The target is a bacterial DUF4440 domain-containing protein.

Target sequence: MSLKDISAVNRQFEQAVRDADMDLLASLYTSDAIALPPDGPVVRGRSGIKQMWTAITQQAGLTDVRLHTLDYEQSSRTGCEVGEATLTLSGGTAVVKYVVAWKRSKGVWRLHRDIWNTKGA

Starting nanobody, numbered sequentially along the chain: QVQLVESGGGLVQAGGSLRLSCAASRRSIYNYLVAWFRQAPGKEREFVAKIVNIISFTTYGDSVKGRFTISRDNAEYLVYLQMDSLKPEDTAVYYCAASKGLIDGGGDEPDAYWGQGTQVTVSS

All structures and binding effects here are computed, and none has been tested experimentally.

In round 1, the binder carrying Y30V+N31L+V52L is predicted to underperform the starting design, which remains the parent. Binder Tyr30 originally lies against target Asp39, Gly40 and Pro41 and hydrogen-bonds to the Pro38 backbone, while binder Asn31 and Val52 both meet target Gln59. The variant has no reliable pose. Valine lacks tyrosine's ring and hydroxyl, but any of the three substitutions could be responsible.

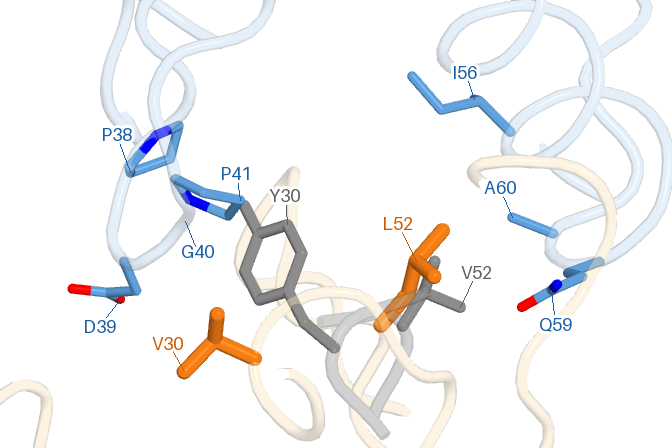
Y30V and V52L (old side chains gray, new orange) with target Pro38 to Pro41, Gln59 and Ala60 (blue). These views use one predicted model apiece and draw its polar contacts as dashes; some don't hold up in repeat predictions, and the text doesn't count them.

In round 2, the models suggest L33V+S99I+L102I may well bind less tightly than the parent. Binder Leu33 and Leu102 rest against target Gln59, and binder Ser99 grazes it. Three beta-branched replacements might fit poorly around that glutamine, though the variant cannot be placed well enough to tell.

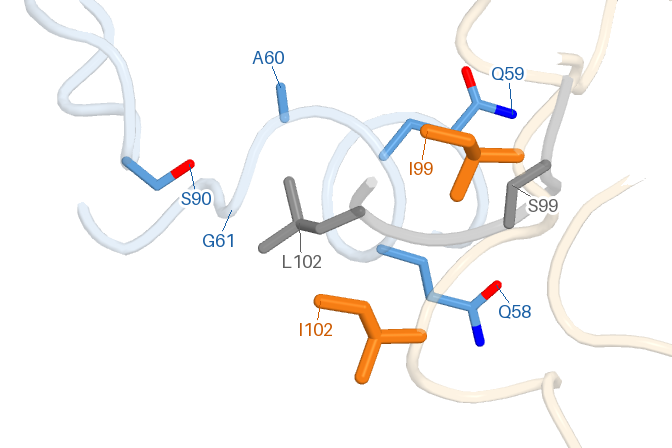
L102I and S99I, overlaid on the parent's pose, near target Gln58, Gln59 and Ala60.

Should K100S be adopted in round 3, the target is expected to be held more weakly. Lys100, in the binder's CDR3, only brushes target Gln58 and Gln59, yet serine leaves the binding mode uncertain. Such light contacts don't explain the loss, and lysine stays.

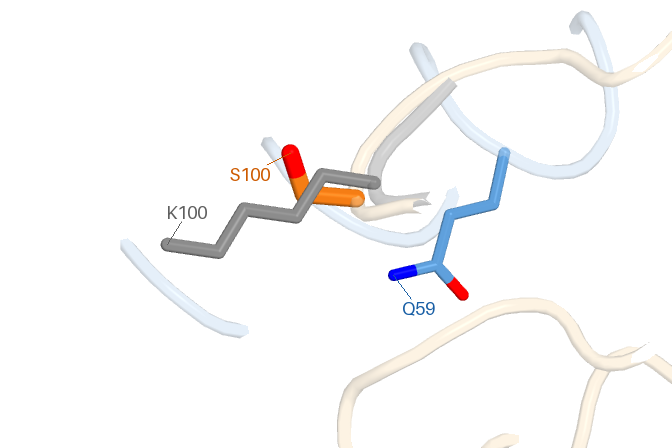
K100S beside target Gln59.

Swap in L33A for round 4 and the nanobody ends up a stronger predicted binder, becoming the new parent. This CDR1 residue still touches target Gln59, although its backbone hydrogen bond is absent from this model. Binder Thr59 now meets target Gly91, and binder Leu102 forms a backbone-to-backbone hydrogen bond with target Gln58. The smaller side chain may let neighboring loops settle closer.

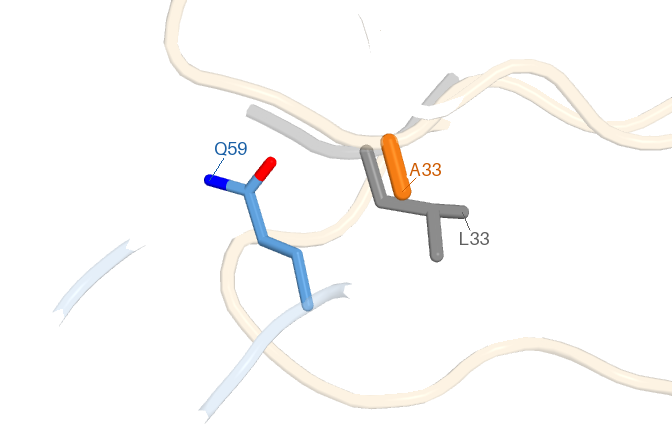
L33A beside target Gln59.

In round 5, the binder carrying F57Y roughly matches the parent in predicted binding, so it is not kept. Phe57 in CDR2 covers target Leu89, Gly91, Gly92 and Ala94. Tyrosine keeps Leu89 and Ala94 and hydrogen-bonds to the Gly91 backbone, but packing against the glycines is lost, including that of binder Thr59. Gain and loss plausibly cancel.

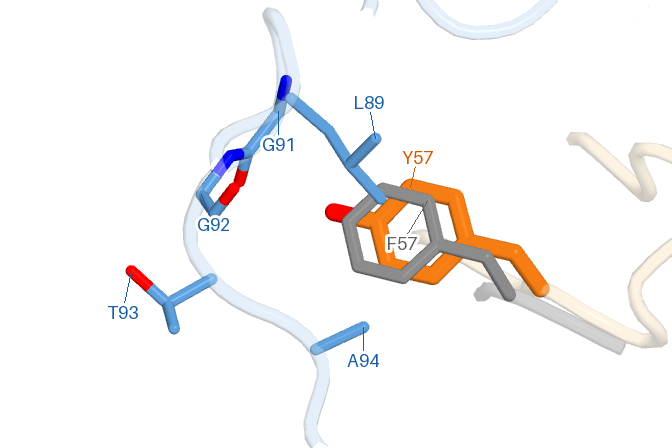
F57Y with target Leu89 and Gly91 to Ala94.

Round 6's V52A+I55Q+G101L variant is computed to bind far less tightly than the parent. Binder Val52 sits against target Gln59 and Ala60, and binder Ile55 against target Ile56 and Leu89, while binder Gly101 is peripheral. No dependable pose emerges. Shrinking one hydrophobic contact and making another polar probably undermines CDR2, though the effects aren't separated here.

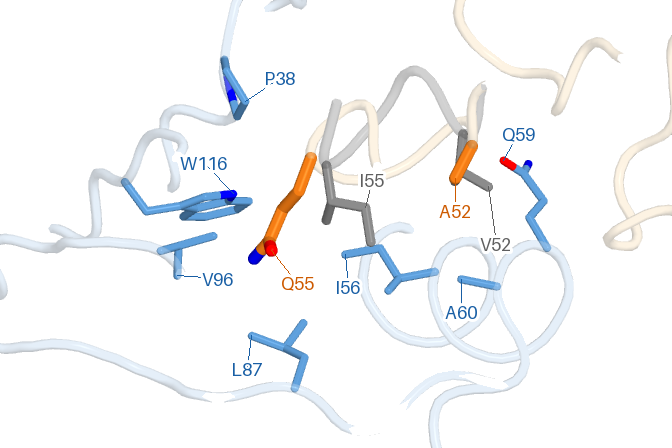
I55Q and V52A, overlaid on the parent's pose, near target Ile56, Gln59, Ala60 and Leu87.

With L102R adopted in round 7, the target is predicted to be held more tightly, and this becomes the parent. Arginine preserves the backbone bond to target Gln58 but gives up leucine's contacts with Ala60 and Ser90. Meanwhile binder Ile55 reaches target Leu87. No salt bridge appears, so the benefit may come indirectly from better CDR2 seating.

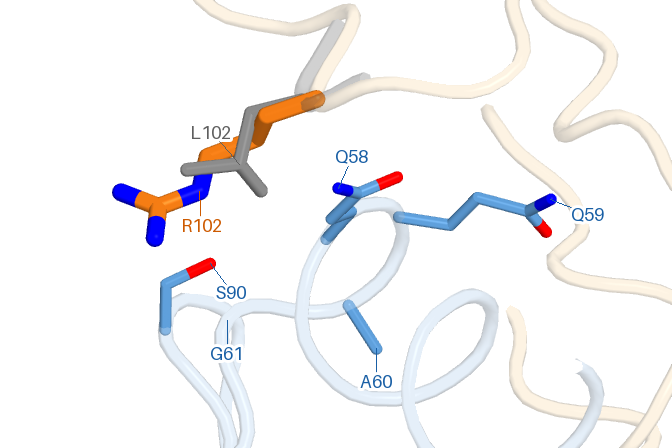
L102R near target Gln58 to Gly61 and Ser90.

Swap in Y30V+I54V+R102Y for round 8 and modeled binding ends up far weaker. Binder Val30 loses tyrosine's hold on the target's Pro37 to Pro41 loop, and binder Val54 only skims target Ile56. Binder Ile55 also comes off target Leu87 and Leu89. New hydrogen bonds, from binder Tyr102 to target Ser90 and binder Arg72 to target Asp39, apparently cannot repay the lost packing.

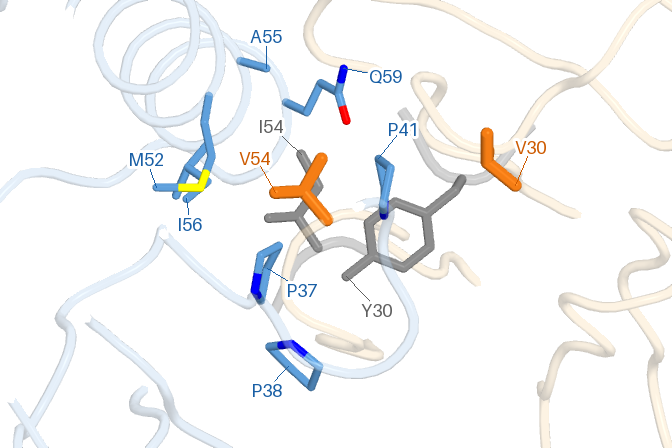
I54V and Y30V with target Pro37, Pro38, Pro41 and Ile56.

In round 9, the binder carrying Y32E+F57L is predicted to fall far short of the parent. Binder position 32 hardly meets target Gln59 either way. Leucine at binder position 57 retains only target Leu89 of the ring's partners, and binder Ile55, Thr59 and Arg72 lose contacts too. The missing ring may matter, but Y32E could also be responsible.

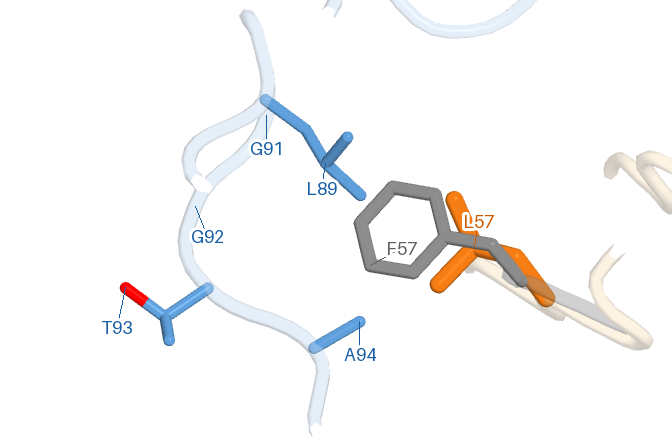
F57L with target Leu89 and Gly91 to Ala94.

Round 10's V52Q+T59D+R102G variant is expected to bind far less tightly than the parent, and it finds no convincing pose. It puts a larger polar group where binder Val52 meets target Gln59 and Ala60, a charge beside target Gly91, and a flexible glycine at the backbone link to target Gln58. Each could plausibly hurt.

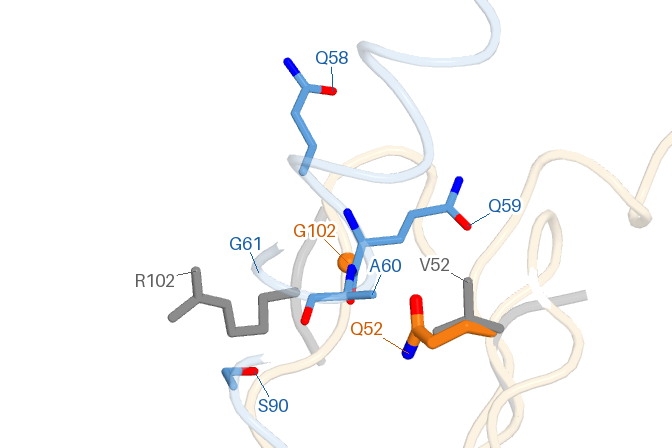
R102G and V52Q, overlaid on the parent's pose, near target Gln58, Gln59 and Ala60.

Should Y32I be adopted in round 11, the predicted hold on the target is far weaker. Both side chains merely graze target Gln59, but binder Arg72 loses its hydrogen bond to the target Pro38 backbone, as it does in the variant containing Y32E. Tyr32 may therefore support the binder's loop shape.

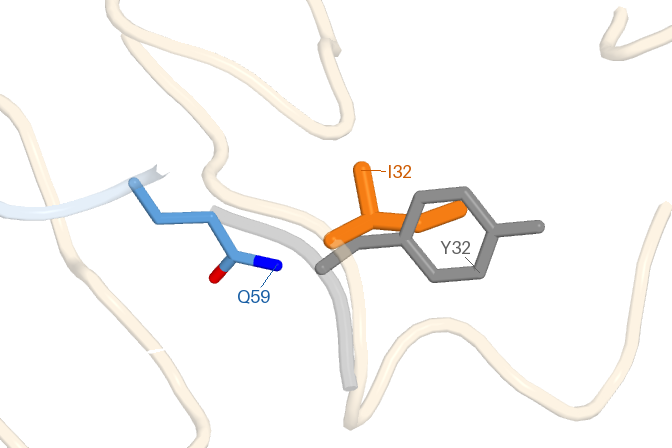
Y32I near target Gln59.

Swap in V52A alone for round 12 and the result is a far weaker predicted binder, with no settled pose. Alanine removes the methyl groups with which binder Val52 presumably fills the space against target Gln59 and Ala60. This substitution could suffice to explain round 6, without showing that its companions there are harmless.

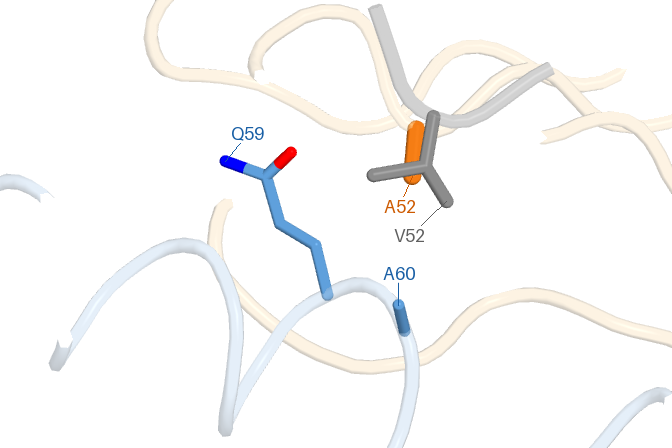
V52A against target Gln59 and Ala60.

In round 13, the binder carrying I54T+F57K+T59N is predicted to underperform the parent by a wide margin. The original CDR2 residues contact target Ile56, the Leu89 to Ala94 stretch and Gly91, respectively. The variant's placement is unresolved. Putting charged, flexible lysine on a largely nonpolar patch is a reasonable suspect.

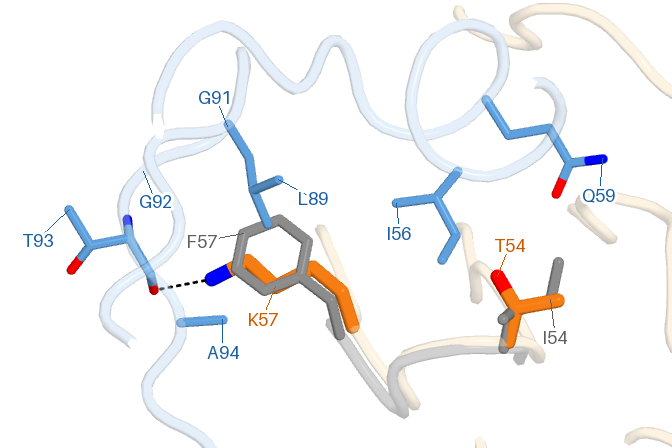
F57K and I54T with target Ile56, Leu89 and Gly91 to Ala94.

In round 14, the models suggest I54T+F57Y+D108G may well bind more tightly than the parent, and all three carry forward. Binder Thr54 still packs against target Ile56 and adds a backbone hydrogen bond to target Trp116. Binder Tyr57 covers target Leu89 and Gly91 and bonds to the Gly91 backbone, while binder position 108 has no lasting contact before or after.

Elsewhere, binder Lys100 gains a backbone bond to target Gln59, as binder Ala33, Thr59 and Arg72 give up contacts. F57Y was neutral on an earlier parent, so the gain may depend on its companions, but none is isolated.

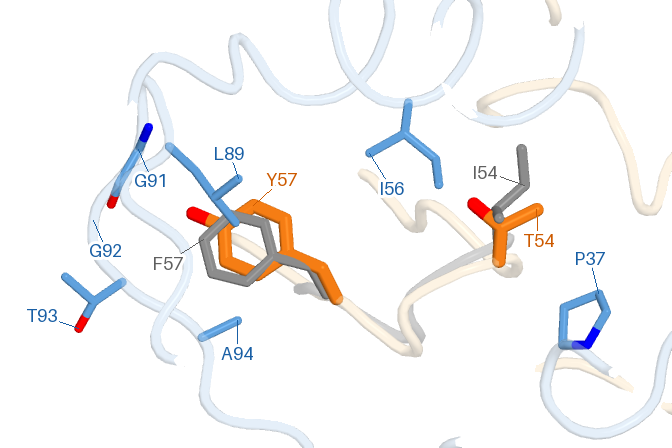
F57Y and I54T with target Pro37, Ile56, Leu89 and Gly91.

Should N53I be adopted in round 15, the target is expected to be held far more weakly. Binder Asn53 only brushes target Pro38, and isoleucine only brushes Asp39. However, neighboring binder Thr54 loses its bond to target Trp116, even as binder Ala33 regains one to target Gln59. Asparagine often stabilizes turns and may be shaping CDR2 here.

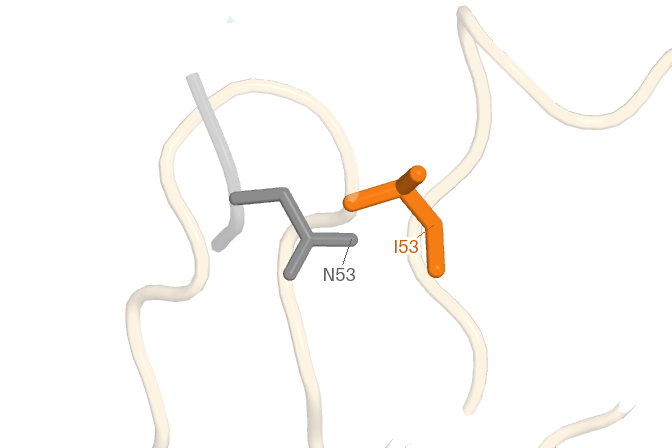
N53I, with no target residue close enough to draw.

Swap in N31G+T59Q for round 16 and predicted binding ends up stronger, giving a new parent. Binder Gly31 keeps the backbone bond to target Gln59, which evidently needs no asparagine side chain. The binder's own Gln59 rests against target Gly91, which threonine had been scarcely reaching. The longer reach may help, though glycine's flexibility could also contribute.

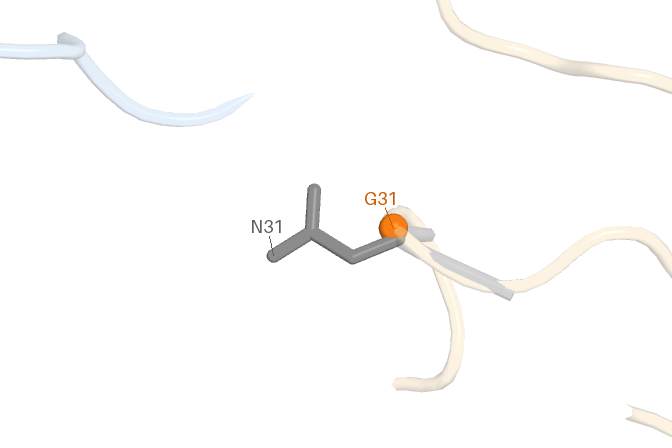
N31G, with no target residue near enough to appear.

In round 17, the binder carrying Y57M falls far below the parent in computed binding. Methionine touches target Leu89 and Ala60, and binder Ser56 gains a hydrogen bond to target Thr118. But tyrosine's bonds to the target Gly91 and Gly92 backbones vanish. Since phenylalanine also serves here, the flat ring probably matters alongside those bonds.

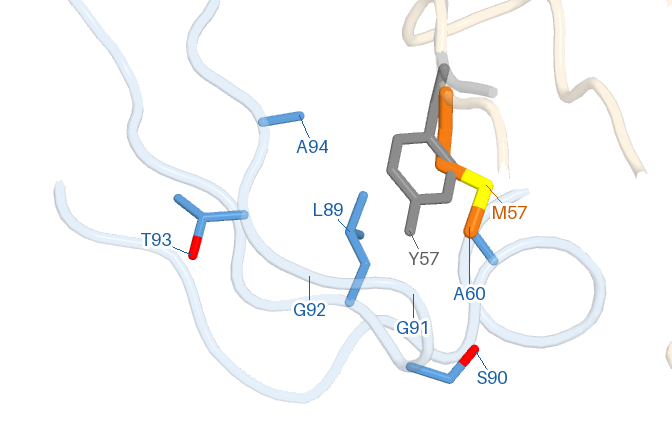
Y57M with target Ala60 and Leu89 to Ala94.

Round 18's I55V+G101A+R102Q variant is predicted to bind far less tightly than the parent. Binder Val55 keeps target Ile56 and Leu87 but misses Leu89, while binder positions 101 and 102 stay marginal. Hydrogen bonds from binder Tyr57 to target Gly92 and binder Ser99 to target Gln59 disappear, despite new contacts for binder Ser56 and Tyr57. Either shorter packing or a shifted CDR3 could be responsible.

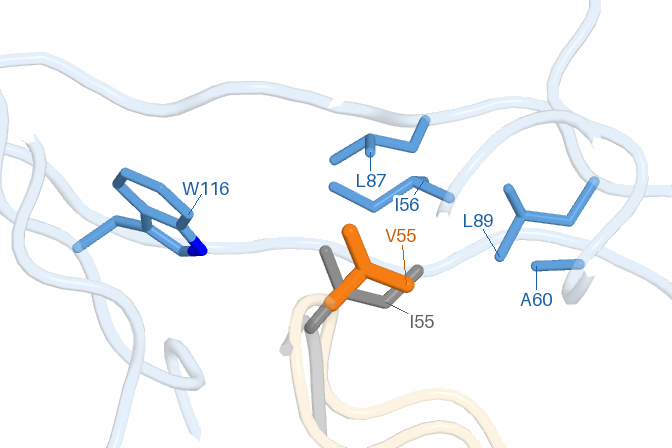
I55V with target Ile56, Leu87, Leu89 and Trp116.

The best design comes from round 16, carries N31G+L33A+I54T+F57Y+T59Q+L102R+D108G, and is predicted to bind far better than the start, with a confidently modeled interface.

Final sequence: QVQLVESGGGLVQAGGSLRLSCAASRRSIYGYAVAWFRQAPGKEREFVAKIVNTISYTQYGDSVKGRFTISRDNAEYLVYLQMDSLKPEDTAVYYCAASKGRIDGGGGEPDAYWGQGTQVTVSS

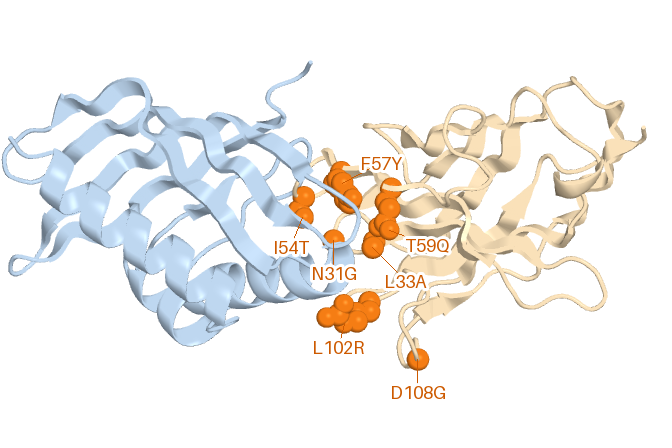
The final complex, with the target pale blue, the binder pale orange and substituted side chains as orange spheres.

For this target, the predictions favor a closely fitted CDR2. Keep binder Val52 against target Gln59 and Ala60, and a full-length hydrophobic Ile55 against target Ile56, Leu87 and Leu89. Binder position 57 does best with an aromatic ring, and tyrosine can also bond to the target's Gly91 and Gly92 backbones. Threonine at binder position 54 and glutamine at 59 fit well in the combinations tried.

Outside CDR2, the favored design lays binder Tyr30 along target Pro37 to Pro41. It surrounds target Gln59 with the binder's small Ala33, a hydrogen bond from Lys50, and backbone bonds from Gly31, Ser99 and Lys100. Arginine is preferred to leucine at binder position 102.

The predictions argue against shrinking binder Val52 or removing the ring at 57 and, less directly, against trimming Tyr30 or Ile55. Be wary too of replacing binder Tyr32, Asn53 or Lys100: each makes little contact when tested, yet a single substitution at any of them weakens predicted binding.